The target was a bacterial protein containing a ribosomal protein eL8/eL30/eS12/Gadd45 domain.

Target sequence: MNEAKIRTLLGLARRARKLAVGASAVEAHLRKQAIYLILLAEDAGANKERKLQNQLTSLQLKCPVIRYANKHDLGEILNHPDVAIIGVLDRHFADGIIMHAHFDGK

Starting nanobody, numbered sequentially along the chain: QVQLVESGGGLVQTGDSLRLSCAASGRIFLIQVMGWFRQAPGKERELVAAILVGSPLTYYADFAKGRFTISRDNAKNMLYLRMSSLKPEDTAVYYCAAATEIRGLGRAKYYDYWGQGTQVTVSS

All structures, and every gain, loss or lack of change described here, were computed rather than measured.

## Round 1

G54E+E101T+I102L altered the nanobody's CDR2 and CDR3. Gly54 had grazed target Lys62 and Pro64, Glu101 had grazed target Arg67, and Ile102 had rested against target Pro64, Ile66 and His102.

Predicted binding was greatly reduced, and the starting design remained the parent sequence. No reliable binding pose emerged, so the cause was unclear, although Ile102 had the most contact to lose.

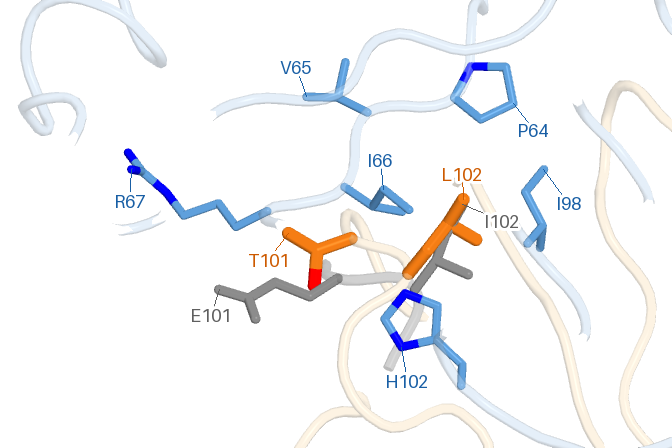
I102L and E101T near target Pro64, Ile66, Arg67 and His102, with old side chains gray, new ones orange and target residues blue. Here and below, any dashes link polar atoms that lie close in one sampled model; some don't hold up in repeat predictions, and the text doesn't count them.

## Round 2

In L52I+E101Q, the residues replaced were CDR2 Leu52, which lay against target Ile98, and CDR3 Glu101, at the edge of target Arg67.

The predicted effect was positive, and this became the parent sequence. Ile52 reached target Pro64 as well as Ile98, Gln101 still only brushed Arg67, and binder Arg107 gained a salt bridge to target Asp104. Isoleucine branches closer to the backbone and may have fitted this nonpolar patch better, though the substitutions were not tested separately.

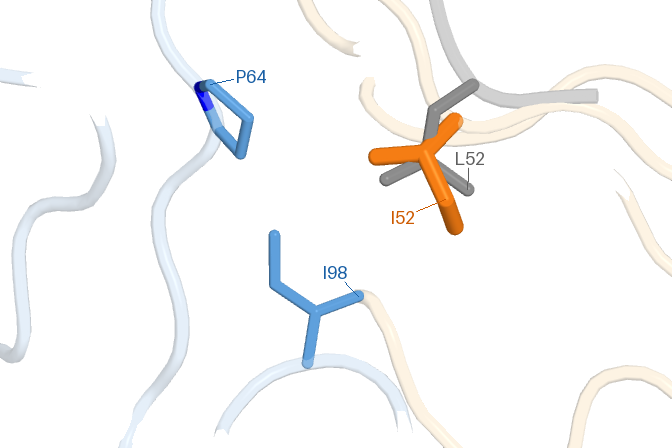
L52I beside target Pro64 and Ile98.

## Round 3

Both substitutions in G54S+L57H fell in CDR2. Gly54 had skimmed target Lys62 and Pro64, while Leu57 had leaned on Asp95 and Ile98 in a target helix.

The variant was less likely to bind, by the model, and was dropped. Ser54 pressed closer to Lys62 and Pro64 and His57 kept the same partners, but binder Ile52 lost target Pro64. Serine may have crowded that spot, or polar histidine may have suited Ile98 less well.

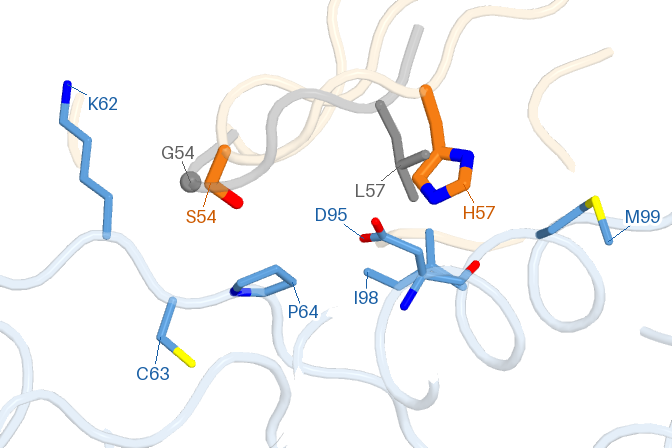
L57H and G54S with target Lys62, Pro64, Asp95 and Ile98.

## Round 4

A50E+L105H replaced CDR2 Ala50, which had no lasting contact, and CDR3 Leu105, which sat against target His102.

Predicted binding improved, and both were carried forward. Glu50 reached target His102 and hydrogen-bonded to it. Binder His105 touched target His102 and Phe103, with a main-chain hydrogen bond to the former. Binder Phe29, Gln32 and Ile52 also gained contacts, while Arg107 lost its salt bridge. Surrounding the target histidine with polar partners probably outweighed that loss.

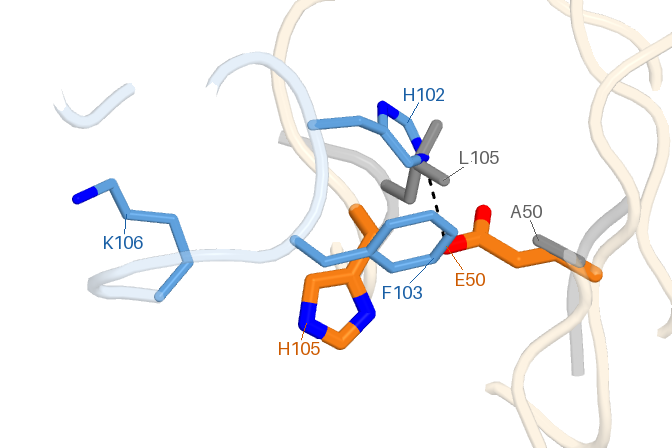
L105H and A50E around target His102 and Phe103.

## Round 5

Next came F29M+I31L+R107N. CDR1 Phe29 had rested on target Gln53, whereas Ile31 in CDR1 and Arg107 in CDR3 had no persistent partners.

This set was predicted to improve binding and entered the parent sequence. Met29 lay along target Thr57, Gln60, Leu61 and Lys62, while Leu31 and Asn107 made no stable contact. Binder Gln32 gained a hydrogen bond to the target Cys63 backbone, and the backbone of binder Asn74 gained one to target Lys62. Flexible methionine may have followed this surface better than a rigid ring, but its contribution was not isolated.

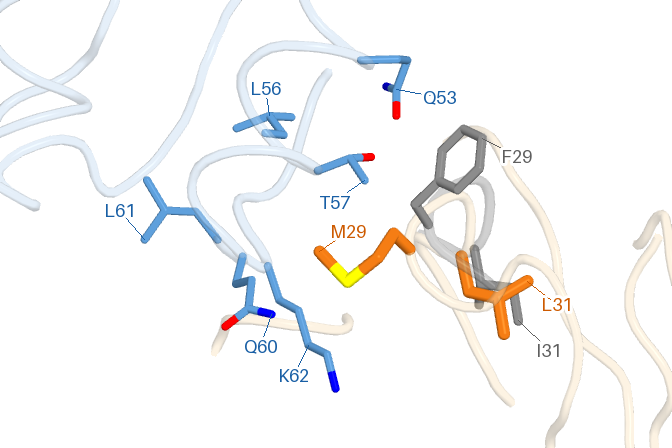
F29M and I31L, shown with target Gln53, Thr57, Gln60, Leu61 and Lys62.

## Round 6

M29T+V33L+S55D spanned CDR1 and CDR2. Met29 had covered target Thr57, Gln60, Leu61 and Lys62, and Val33 had touched target His102. Ser55 had lightly contacted target Pro64, Arg91, Asp95 and Ile98.

The predicted effect was negative, so the parent sequence stayed. Thr29 only grazed target Gln53 and Thr57, and Leu33 kept His102. Asp55 formed a salt bridge with target Arg91 but sat near the like charge of Asp95. Despite new contacts elsewhere with target His102, the shorter reach at position 29 and that repulsion were plausible costs.

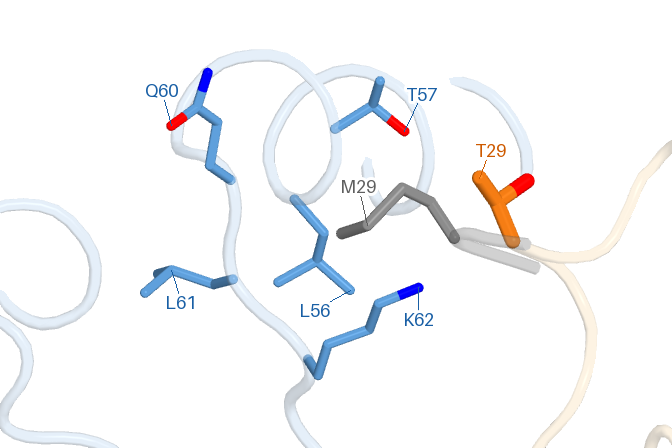
M29T beside target Thr57, Gln60, Leu61 and Lys62.

## Round 7

I52M+Y59I changed CDR2 Ile52, nestled among target Pro64, Ile98, His102 and Phe103, and Tyr59, which met target Phe103.

Predicted binding fell sharply, and the pair was discarded. Met52 retained only Ile98 and His102, Ile59 still touched Phe103, and binder Gln32 lost its bond to target Cys63. Both remained hydrophobic, suggesting that shape, or the lost aromatic ring, mattered here.

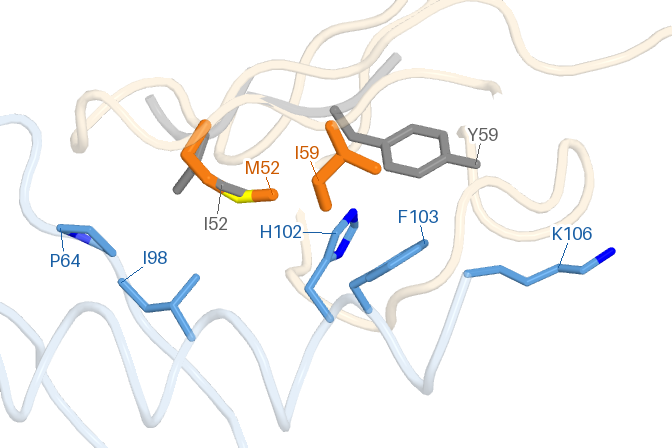
I52M and Y59I with target Pro64, Ile98, His102 and Phe103.

## Round 8

I52V+H105K again replaced Ile52 on its Pro64, Ile98, His102 and Phe103 patch of the target. In CDR3, His105 had contacted target His102, Phe103 and Lys106.

By the model, this variant was less likely to bind, and it was set aside. Val52 no longer reached target His102, and Lys105 kept the main-chain bond but lost target Lys106. Valine may have underfilled the space, and the two lysines may have repelled each other.

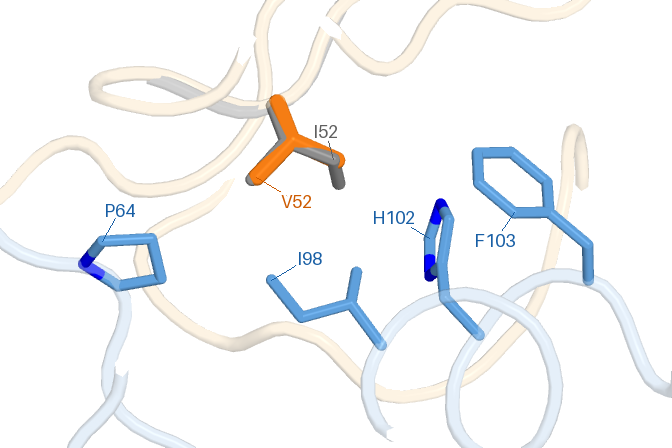
I52V among target Pro64, Ile98, His102 and Phe103.

## Round 9

I52T+L57F involved Ile52 and its CDR2 neighbor Leu57, which had lain across target Asp95, Ile98, Met99 and Phe103. Both had touched Ile98 and Phe103.

The pair was predicted to impair binding severely and was not kept. The model could not place the nanobody with confidence. A small polar residue and a bulky ring may together have spoiled the fit over this largely nonpolar surface.

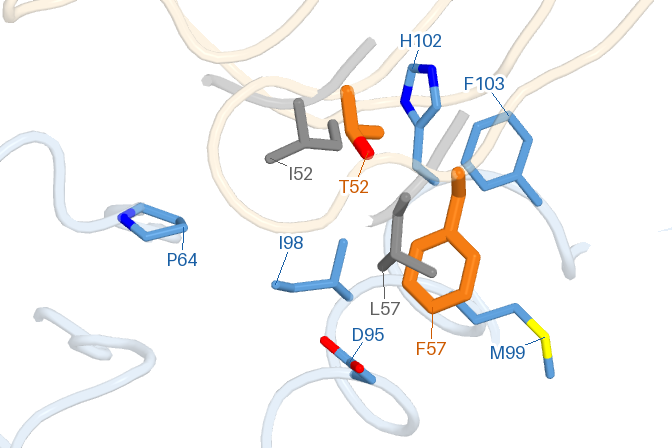
L57F and I52T near target Pro64, Asp95, Ile98, Met99 and Phe103.

## Round 10

Neither residue replaced in I28T+A108P, CDR1 Ile28 or CDR3 Ala108, had a lasting target contact.

Predicted binding improved, making this the new parent sequence. Thr28 brushed target Lys62 and Pro108 had no stable partner. The backbone of binder Arg103 gained a hydrogen bond to target His102, but other contacts were lost. The contacts did not explain the gain; proline may have stiffened CDR3.

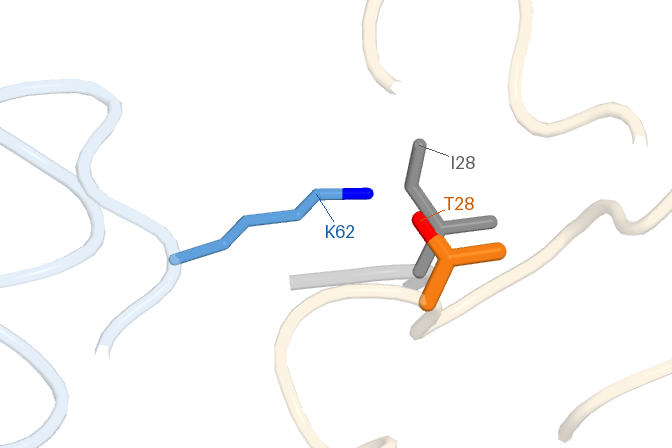
I28T beside target Lys62.

## Round 11

V33L+S55N+L57F revisited CDR1 and CDR2. Val33 had touched target His102, Ser55 had skimmed target Pro64, Arg91 and Asp95, and Leu57 had rested on target Asp95 and Ile98.

The predicted effect was strongly negative, and none was retained. Asn55 hydrogen-bonded to Asp95 and Phe57 met Ile98 and Met99, but Leu33 lost its contact. Binder Arg103 and His105 also lost their backbone bonds to target His102, suggesting that the larger side chains had disturbed the grip on that histidine.

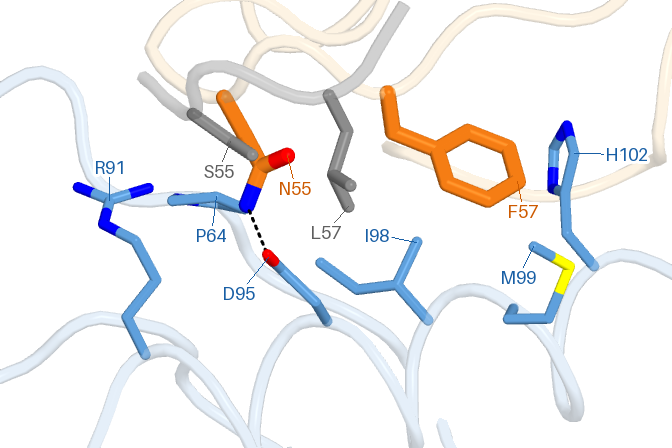
L57F and S55N with target Arg91, Asp95, Ile98 and Met99.

## Round 12

In G54E+Y59T+R103Y, CDR2 Gly54 had been close to target Lys62, Pro64 and Arg91, and Tyr59 had lain against target His102 and Phe103. CDR3 Arg103 had bonded to His102 through its backbone.

Binding became far less likely, by the model, and the parent sequence stood. As with G54E in round 1, no dependable pose was found. Position 54 may have had little room for a side chain, though losing the Tyr59 ring could also have mattered.

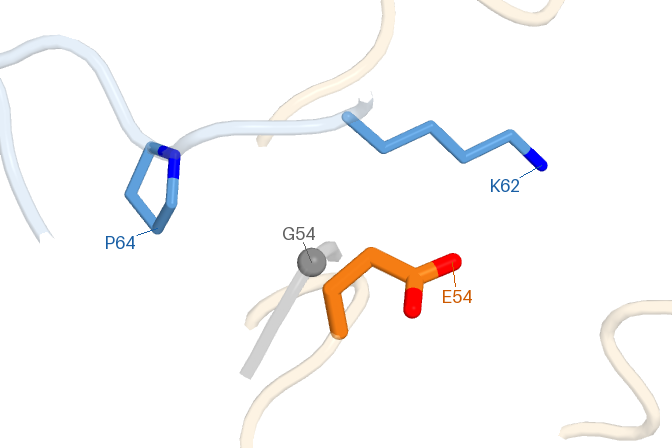
G54E near target Lys62 and Pro64.

## Round 13

E50M+V53F replaced CDR2 Glu50, a hydrogen-bond partner of target His102, and Val53, which touched target Lys62.

Predicted binding was greatly reduced, so both were dropped. Met50 touched His102 without the hydrogen bond, and Phe53 stayed on Lys62. Binder Met29 and Asn77 lost Lys62, and Ile52 lost target Ile98. The missing bond and crowding around the lysine were both plausible causes.

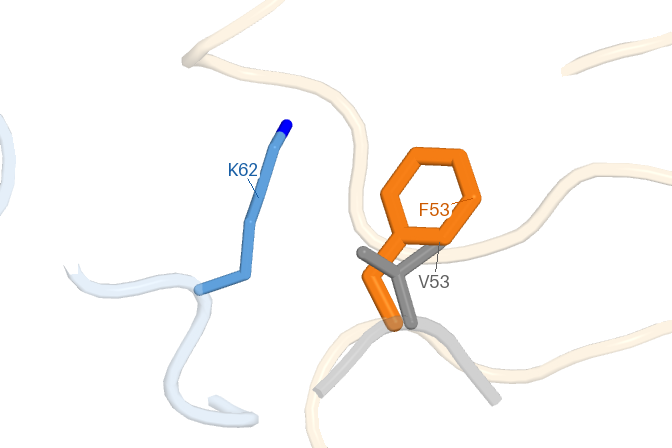
V53F beside target Lys62.

## Round 14

E50A+I52L+R103K restored two starting residues and altered CDR3. Glu50 and the Arg103 backbone had bonded to target His102, while Ile52 had covered target Pro64 and Ile98.

The combination was predicted to impair binding heavily and was discarded. Leu52 and Lys103 preserved those contacts, but Ala50 no longer engaged the target, and binder Asn77 lost its bond to target Lys62. Removing the glutamate was the likeliest cause, though it was not isolated.

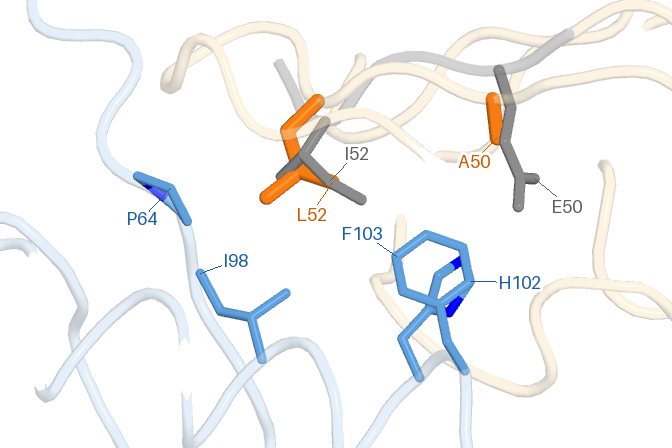
I52L and E50A with target Pro64, Ile98 and His102.

## Round 15

T28S+Y59F trimmed CDR1 Thr28, which had brushed target Lys62, and CDR2 Tyr59, which had rested on target His102 and Phe103.

Predicted binding was essentially unchanged, and the parent sequence was kept. Ser28 still grazed Lys62, while Phe59 held both partners and added target Met99. The tyrosine hydroxyl appeared dispensable as long as the ring remained.

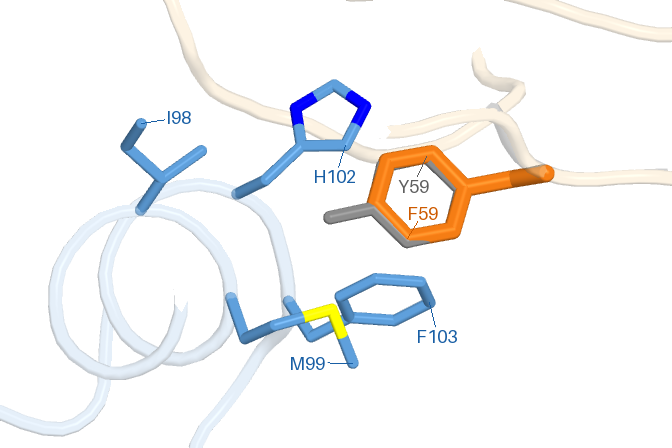
Y59F near target Met99, His102 and Phe103.

## Round 16

V33I+E50D changed two binder residues touching target His102: Val33 in CDR1 and the hydrogen-bonding Glu50 in CDR2.

The predicted effect was large and negative, and the pair was not adopted. Both new residues kept their contacts, including the hydrogen bond, but binder Arg103 lost its backbone bond to His102. An acid at position 50 was apparently not enough; shorter aspartate or bulkier isoleucine may have shifted the fit.

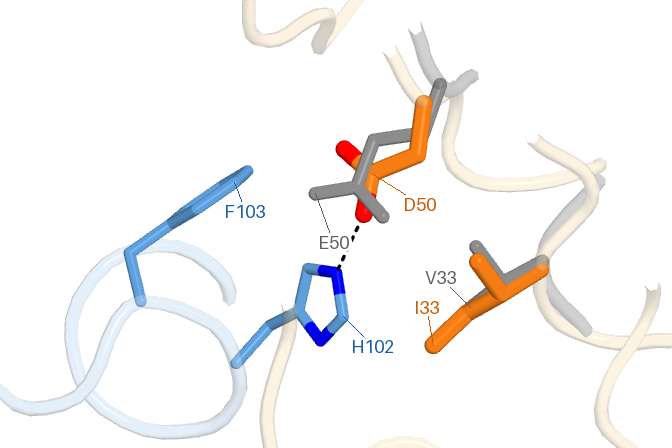
E50D and V33I around target His102 and Phe103.

## Round 17

Q32I+L57T replaced CDR1 Gln32, which had touched target Pro64 and Val65 and hydrogen-bonded to the Val65 backbone, and CDR2 Leu57, on target Asp95 and Ile98.

The variant was much less likely to bind, by the model, and was dropped. No trustworthy pose was obtained. Isoleucine's side chain cannot hydrogen-bond to the target strand, and threonine offers less nonpolar surface, so either could have contributed.

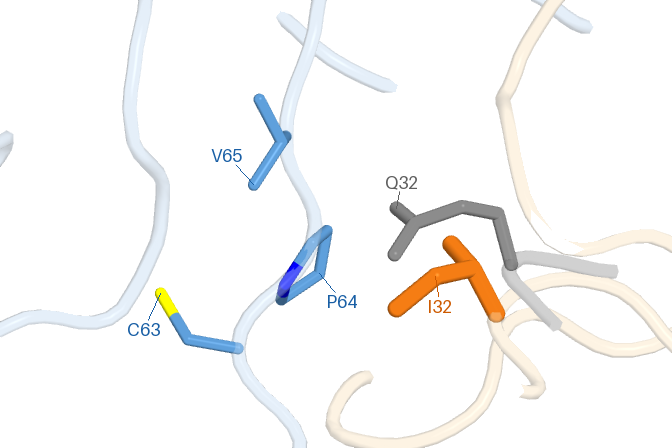
Q32I beside target Cys63, Pro64 and Val65.

## Overall design and target preferences

The best design was the parent sequence from round 10, carrying I28T+F29M+I31L+A50E+L52I+E101Q+L105H+R107N+A108P. Its predicted binding was greatly improved over the start, with a confidently modelled interface.

Final sequence: QVQLVESGGGLVQTGDSLRLSCAASGRTMLLQVMGWFRQAPGKERELVAEIIVGSPLTYYADFAKGRFTISRDNAKNMLYLRMSSLKPEDTAVYYCAAATQIRGHGNPKYYDYWGQGTQVTVSS

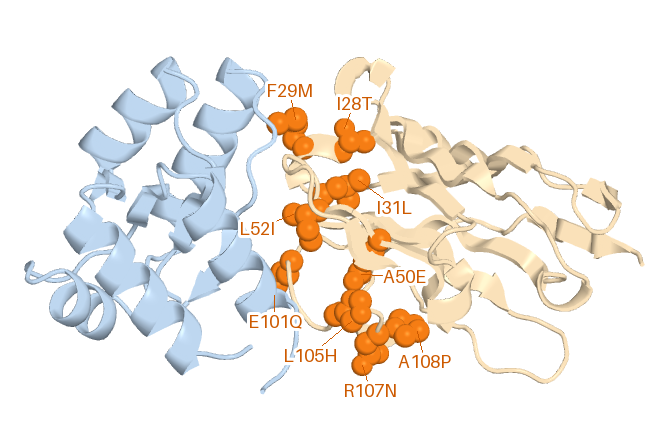
The final complex, with the target pale blue, the binder pale orange and side chains that differ from the start as orange spheres.

The predictions favored a binder that surrounded target His102, with glutamate at position 50, valine at 33, an aromatic ring at 59, and backbone hydrogen bonds from CDR3 residues 103 to 105, ending in histidine. They favored medium-sized aliphatic side chains over target Pro64, Ile66 and Ile98, supplied by binder Ile52, Leu57 and Ile102. Alongside these, binder Gln32 bonded to the backbone of target Val65, and binder Met29, Val53 and Asn77 gathered around target Lys62.

Because substitutions always came in groups, the cautions for individual positions are inferences. The predictions argued against adding a side chain at binder position 54, enlarging 33 or 53, shortening or neutralizing Glu50, and replacing Gln32, Ile52 or Leu57, even with other hydrophobic residues. They also disfavored designs that placed an acid near target Asp95 or a lysine near target Lys106.